# Fitting a minibinder to the helices and strands of a PadR regulator

The surface this binder covers runs across several helices and out to a neighboring stretch of loop and strand. It offers exposed backbone, small side chains, a tyrosine and a pair of arginines. It belongs to a PadR family transcriptional regulator from Eubacteriales, and the binder is a helical miniprotein of 66 residues.

Target sequence: MPKKSMENLTESMLYVLMAFHCRPMCGIEVAAFLDTLTKGRVQMGPATLYTILGKFEKEHYLQEIHVEGRKRTYRITERGELAYAQELERLRTCLADAQRLPPPAIPQPESPVTDPTPTPTHAPA

Starting binder: GPTREEGMELIEKFAEYEETGELNLTKEELETLLRWVEENLDKPEYADDLEMMEEKVKAIIARMDQ

Backbone model:
Amino acid sequence: MPKKSMENLTESMLYVLMAFHCRPMCGIEVAAFLDTLTKGRVQMGPATLYTILGKFEKEHYLQEIHVEGRKRTYRITERGELAYAQELERLRTCLADAQRLPPPAIPQPESPVTDPTPTPTHAPA
Amino acid sequence: GPTREEGMELIEKFAEYEETGELNLTKEELETLLRWVEENLDKPEYADDLEMMEEKVKAIIARMDQ
Repeated sequence: MPKKSMENLTESMLYVLMAFHCRPMCGIEVAAFLDTLTKGRVQMGPATLYTILGKFEKEHYLQEIHVEGRKRTYRITERGELAYAQELERLRTCLADAQRLPPPAIPQPESPVTDPTPTPTHAPA
Repeated sequence: GPTREEGMELIEKFAEYEETGELNLTKEELETLLRWVEENLDKPEYADDLEMMEEKVKAIIARMDQ
């Protein structure tokens, strides 16, 4: 019987793998790295990190390499690198598909008017 | 104290709160989570994240008591 692997990565899970793709880290370092990288958009809380690190260790995406006091440092594994690369490819494909959409078939009914040139309301083809 | 399964469920709910900003735990659930965190704080596999979680949970409970 196939063993169920982890489901699709959440955005938080992807960013955690992104941090470890760069270098080994402990949890506090991941949070700081992501805050700096994303200019505050990704703020990783301690419970979120705790659950992700635990899941990634169980799935063998991360491996503990060092413990100093209460800080556990992990590195990304080959399995984790593959999971990271696969998720990036999935997202690239989603974006590429979205960029190939045909124009909408039915114009939006009139509503309070915004600027028609740059509006998300779509002009007919 | 809380079972491992109960603790993990509560941690996942608290993680959801961290991501959404909407508190989804009762005071009883937060107190149970706090006991679980305190019982596991000295385990070497996870300490600094539990310590920060402990501080956040205590602050929320204190606000509920006011």

Nothing here has been measured: structures and effects on binding are all a model's predictions. Each mutant is built on the running best and compared with it. Residues belong to the binder unless marked as the target's.

## The helical face and its rim

Phe14Leu + Tyr46Trp changes two aromatic residues: Phe14 in helix 1 rests on target Ala47, and Tyr46, in the loop before helix 3, lies against target Tyr50. The mutant is predicted to bind more tightly and becomes the running best. Both new side chains keep the old partners, and Glu51 gains a contact with target Arg70. The contacts do not reveal which change helps.

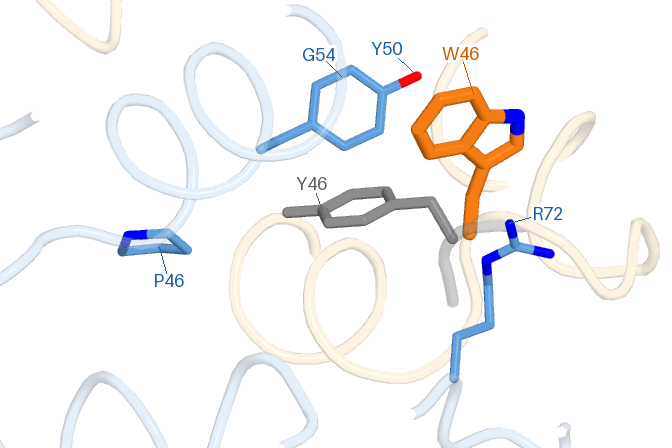
Tyr46Trp near target Tyr50 and Arg72, with the old side chain in gray, the new one in orange and target residues in blue. These views use one predicted model apiece and draw its polar contacts as dashes; the text follows the consensus of the predictions, so the two can differ.

Ala15Ile + Asp48Ser + Asp49Lys + Glu51Asp spans two helices. Ala15 touches target Ala47 and Thr48. In helix 3, Asp48 hydrogen-bonds to the backbone of target Gly27, Ile28 and Arg70, Asp49 touches target Tyr50, and Glu51 forms a salt bridge with target Arg70. Predicted binding is far weaker, and no reliable bound arrangement emerges. Crowding or lost polar contacts could be responsible.

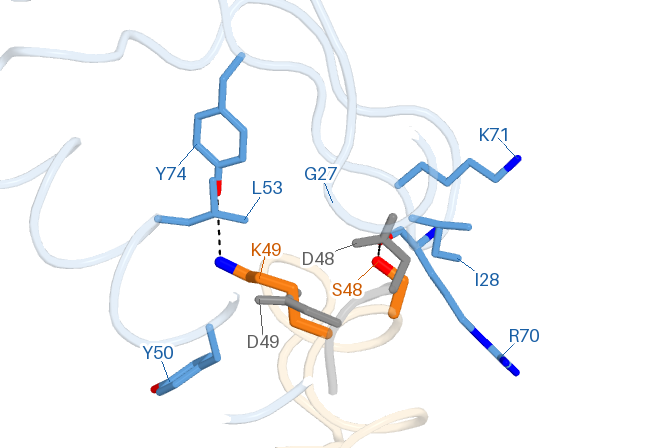
Asp48Ser + Asp49Lys beside target Gly27, Ile28, Tyr50 and Arg70.

Lys56Val shortens a helix 3 residue that leans on target Pro46. The change is predicted to be neutral and is not kept. Valine reaches the same proline, which suggests that the lysine's charge adds little.

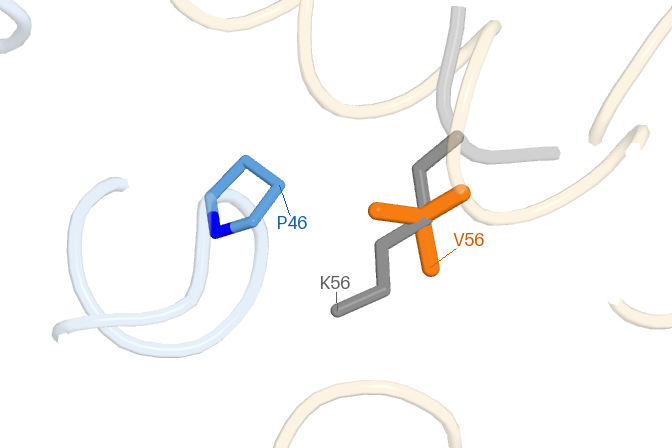
Lys56Val next to target Pro46.

## Helix 1 against target Ala47

Glu18Asn alters a side chain that sits against target Gly45, Pro46 and Ala47, hydrogen-bonding to the backbone of target Ala47 and Thr48 and to that threonine's side chain. This mutant is predicted to bind far more weakly, and it cannot be placed on the target with confidence. A carboxylate suits the free backbone NH groups at the start of a helix, and the shorter, uncharged asparagine probably cannot cap them as well.

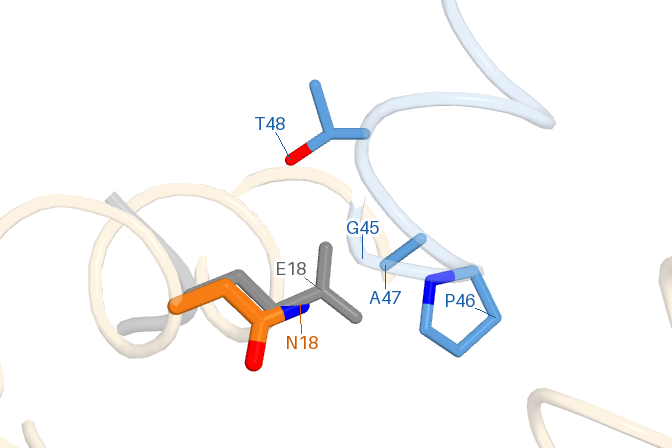
Glu18Asn, overlaid on the earlier design's pose, with target Gly45, Pro46, Ala47 and Thr48.

Two turns away, Ile11Tyr replaces a residue nestled against target Ala47 and Tyr50. The predicted effect is strongly deleterious, again leaving the binding mode uncertain. The tyrosine ring may be too large for the space that isoleucine fills.

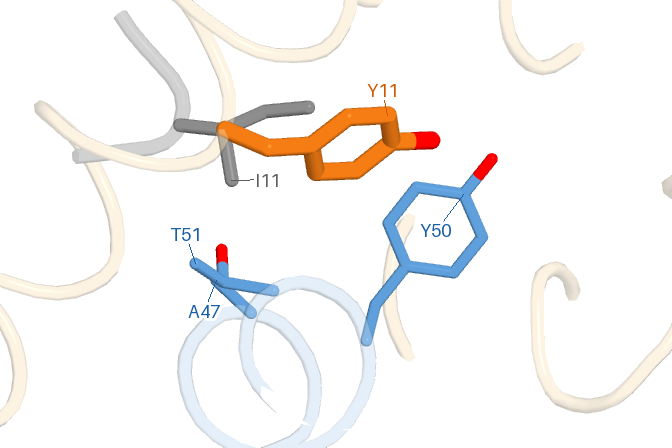
Ile11Tyr beside target Ala47, Tyr50 and Thr51.

## The binder's loop and helix 3

Glu45Pro changes a loop residue that touches target Arg72 and hydrogen-bonds to it through the binder's backbone. It is predicted to be beneficial, and Pro45 joins the running best. The contact survives without the hydrogen bond, so the gain may come from proline stiffening the loop.

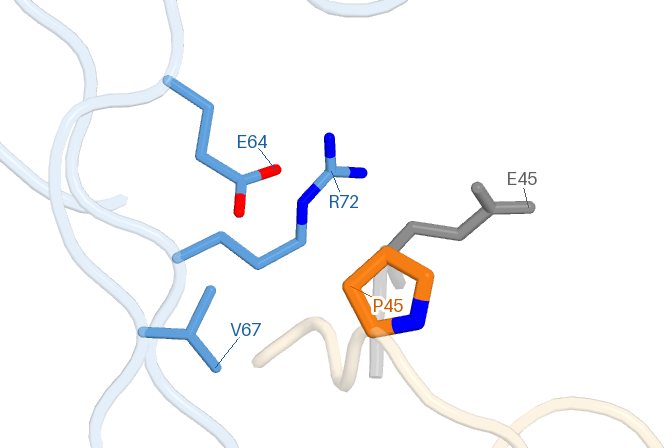
Glu45Pro with target Glu64, Val67 and Arg72.

Met52Val + Met53Thr exchanges neighboring methionines. Met52 covers target Ile28 and Pro46, while Met53 spans target Pro46, Ala47 and Tyr50. The pair is predicted to bind more weakly. Val52 keeps only the proline, and Thr53 trades its nonpolar contacts for a hydrogen bond to the backbone of target Ala47. Lost hydrophobic coverage is a plausible cause.

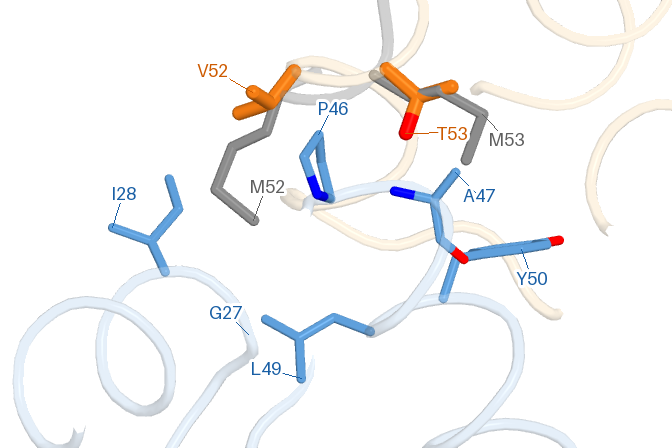
Met52Val + Met53Thr facing target Ile28, Pro46, Ala47 and Tyr50.

Trp46Tyr restores the starting residue at a loop position that now contacts target Arg70. Tighter binding is predicted, so the running best takes Tyr46 alongside Leu14 and Pro45. Tyrosine touches target Val67 as well as the arginine, perhaps because the smaller ring fits more easily. This hints that Leu14 supplies the gain in the first mutant, although the loop has since changed.

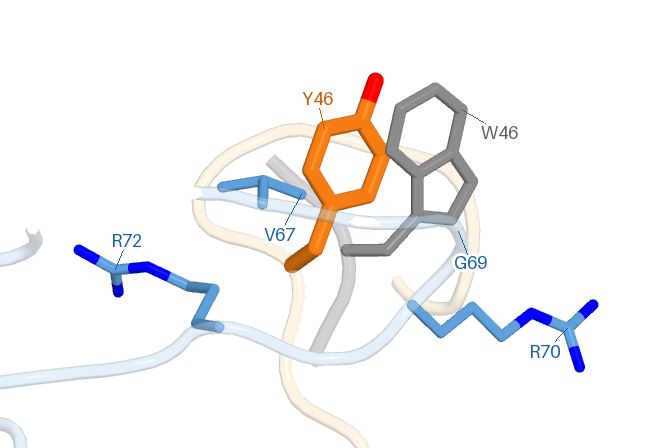
Trp46Tyr among target Val67, Gly69, Arg70 and Arg72.

## Around target Tyr50

Asp49Tyr replaces an aspartate that touches target Tyr50 and hydrogen-bonds to its backbone. The change is predicted to be deleterious. The ring reaches target Gly27, Leu49, Tyr50 and Leu53 and bonds to the glycine's backbone, but binder Tyr46 leaves target Val67 and Arg70 for target Tyr50. Accommodating so bulky a ring may cost more than its contacts return.

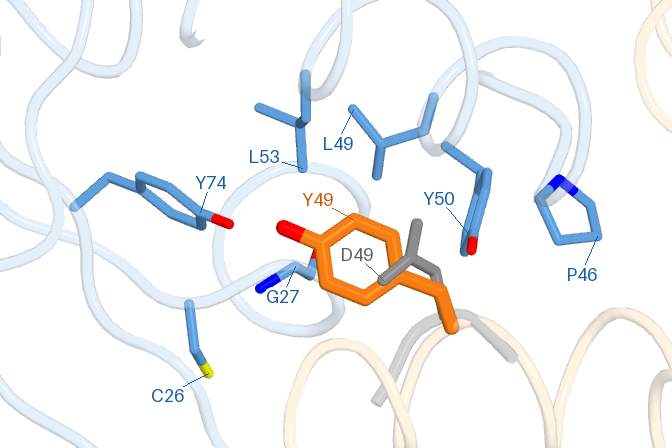
Asp49Tyr near target Gly27, Leu49, Tyr50 and Leu53.

In Met8Glu + Met53Thr, both old residues lie against target Tyr50, and Met53 also meets target Pro46 and Ala47. Binding is predicted to weaken. Glu8 hydrogen-bonds to the tyrosine, while Thr53 only grazes the proline and alanine. A polar contact seems a poor substitute for the methionines' packing, though their shares cannot be separated.

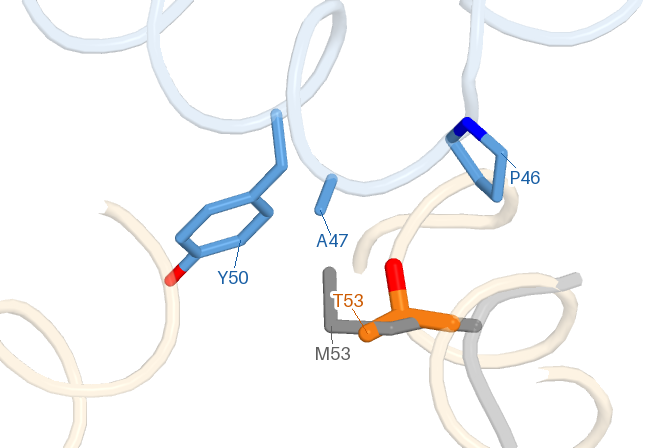
Met53Thr with target Pro46, Ala47 and Tyr50.

Tyr46Phe + Met53Thr pairs the same methionine change with removal of the hydroxyl from Tyr46, which rests on target Val67 and Arg70. This mutant is also predicted to bind more weakly. Phe46 shifts to target Arg72, and Thr53 just hydrogen-bonds to the backbone of target Ala47. Thr53 is the common suspect in these losses, but it is never tested alone.

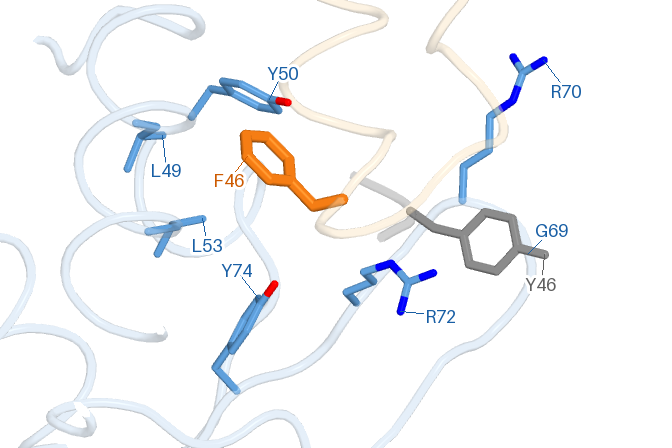
Tyr46Phe near target Tyr50, Arg70 and Arg72.

## Beside target Arg70

Ala15Glu + Tyr46Arg + Ala47Leu + Glu51Asp changes Ala15, which faces target Ala47 and Thr48, and three partners of target Arg70. Tyr46 lies against that arginine, binder Ala47 shares a backbone hydrogen bond with it, and Glu51 pairs with its charge. The combination is predicted to be strongly deleterious. Arg46 puts a positive charge beside the arginine, Leu47 loses the backbone bond, and Glu15 extends to target Thr51, while Asp51 keeps the salt bridge. Charge repulsion is one possible contributor.

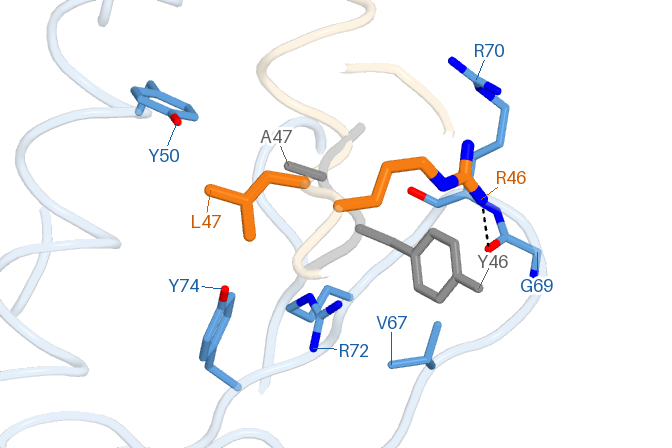
Tyr46Arg + Ala47Leu beside target Tyr50, Val67, Arg70 and Arg72.

Leu41Asp + Tyr46Gln swaps two residues in contact with target Arg70, one in helix 2 and one in the loop. Much weaker binding is predicted. Both polar replacements merely brush the target, and the arginine loses its salt bridge to Asp42 and its backbone bond to binder Ala47. The larger, less polar originals probably help hold this edge together.

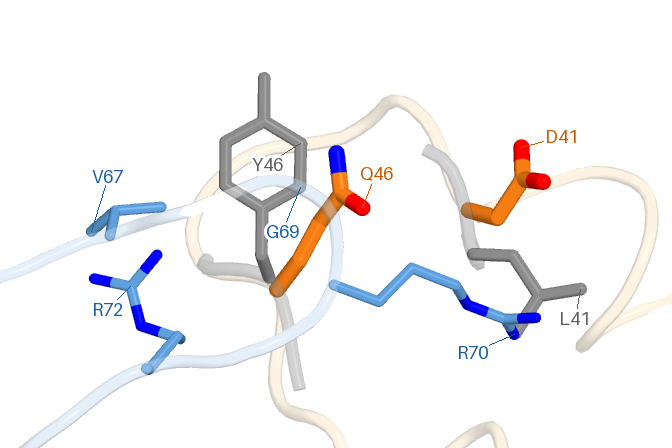
Leu41Asp + Tyr46Gln with target Val67, Gly69, Arg70 and Arg72.

## Helix 3 over target Gly27 and Ile28

Asp42Asn + Ala47Met + Asp49Leu + Met52Val runs from the loop into helix 3. Asp42 and Ala47 bond to target Arg70, Ala47 and Asp49 touch target Tyr50, and Met52 covers target Ile28 and Pro46. The mutant is predicted to bind more tightly, and all four changes enter the running best. Asn42 and Met47 still engage the arginine, Val52 keeps the proline, and Tyr46 swings toward target Tyr50 and Leu53. Binder Leu49 spreads over target Gly27, Ile28, Leu49 and Tyr50. Leucine plausibly suits that nonpolar patch, but no single change can take the credit.

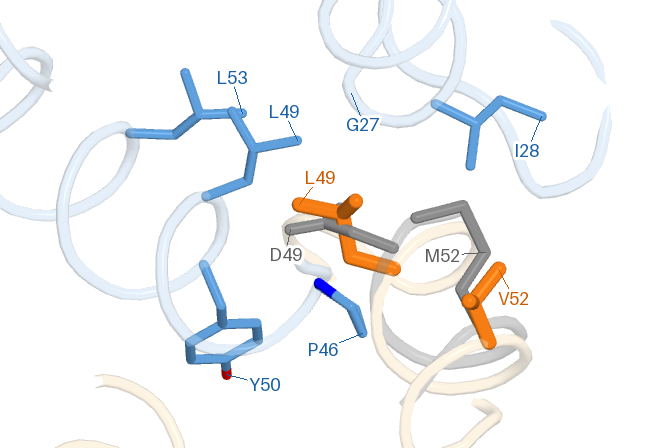
Asp49Leu + Met52Val over target Gly27, Ile28, Pro46, Leu49 and Tyr50.

Met47Ile + Leu49Arg revisits the methionine on target Arg70 and the leucine on that patch. The predicted effect is deleterious. Ile47 contacts target Tyr50 and Arg72, Arg49 keeps leucine's partners, and Tyr46 returns to target Arg70. The cost may lie in burying a charge or in rearranging the loop.

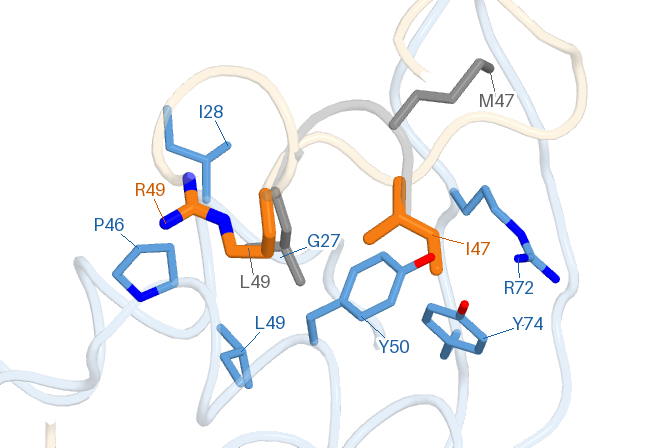
Met47Ile + Leu49Arg near target Gly27, Ile28, Tyr50 and Arg72.

## Glutamates at target Thr48 and Arg70

Glu18Ile + Glu51Asp changes the glutamate that caps target Ala47 and Thr48 and the one paired with target Arg70. The mutant is predicted to bind far more weakly. Asp51 retains the salt bridge, whereas Ile18 finds no lasting contact. As with Glu18Asn, losing the cap is the likely explanation.

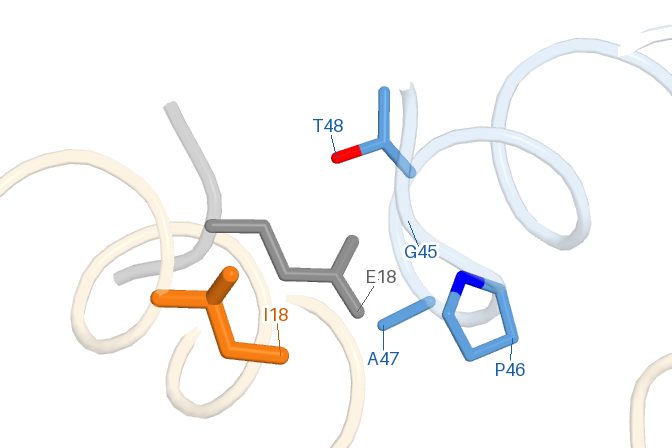
Glu18Ile beside target Gly45, Pro46, Ala47 and Thr48.

## The whole interface

The best design overall carries Phe14Leu + Asp42Asn + Glu45Pro + Ala47Met + Asp49Leu + Met52Val. It is predicted to bind far more tightly than the start, with a confidently modelled interface.

Final binder: GPTREEGMELIEKLAEYEETGELNLTKEELETLLRWVEENLNKPPYMDLLEVMEEKVKAIIARMDQ

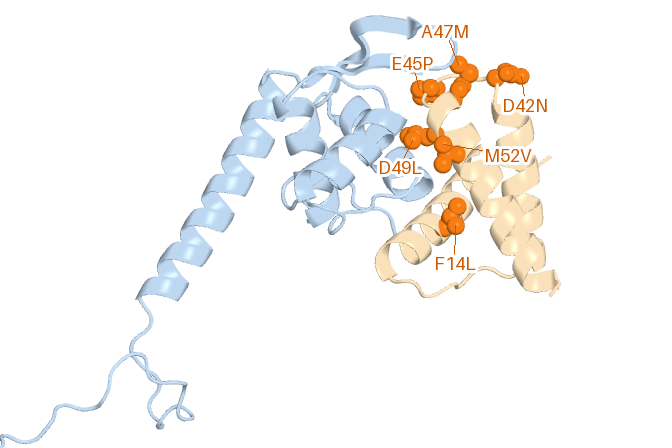
The final complex, with the target in pale blue, the binder in pale orange and side chains that differ from the start as orange spheres.

The predictions favor a glutamate at binder position 18 to cap the target helix at Ala47 and Thr48. Around it they favor nonpolar side chains, with Met8, Ile11, Leu14, Ala15 and Met53 covering target Pro46, Ala47 and Tyr50. In the loop they prefer Pro45 and Tyr46, while position 56 accepts lysine or valine. Support for Leu49 on the nonpolar patch, Asp48 on the backbone of target Gly27 and Ile28, and Leu41 and Glu51 beside target Arg70 comes only from combined changes.

The predictions argue against replacing Glu18 or putting tyrosine at position 11 or 49. Less directly, they disfavor threonine at 53, aspartate at 41 or 51, glutamine at 46, and positive charge at 46 or 49.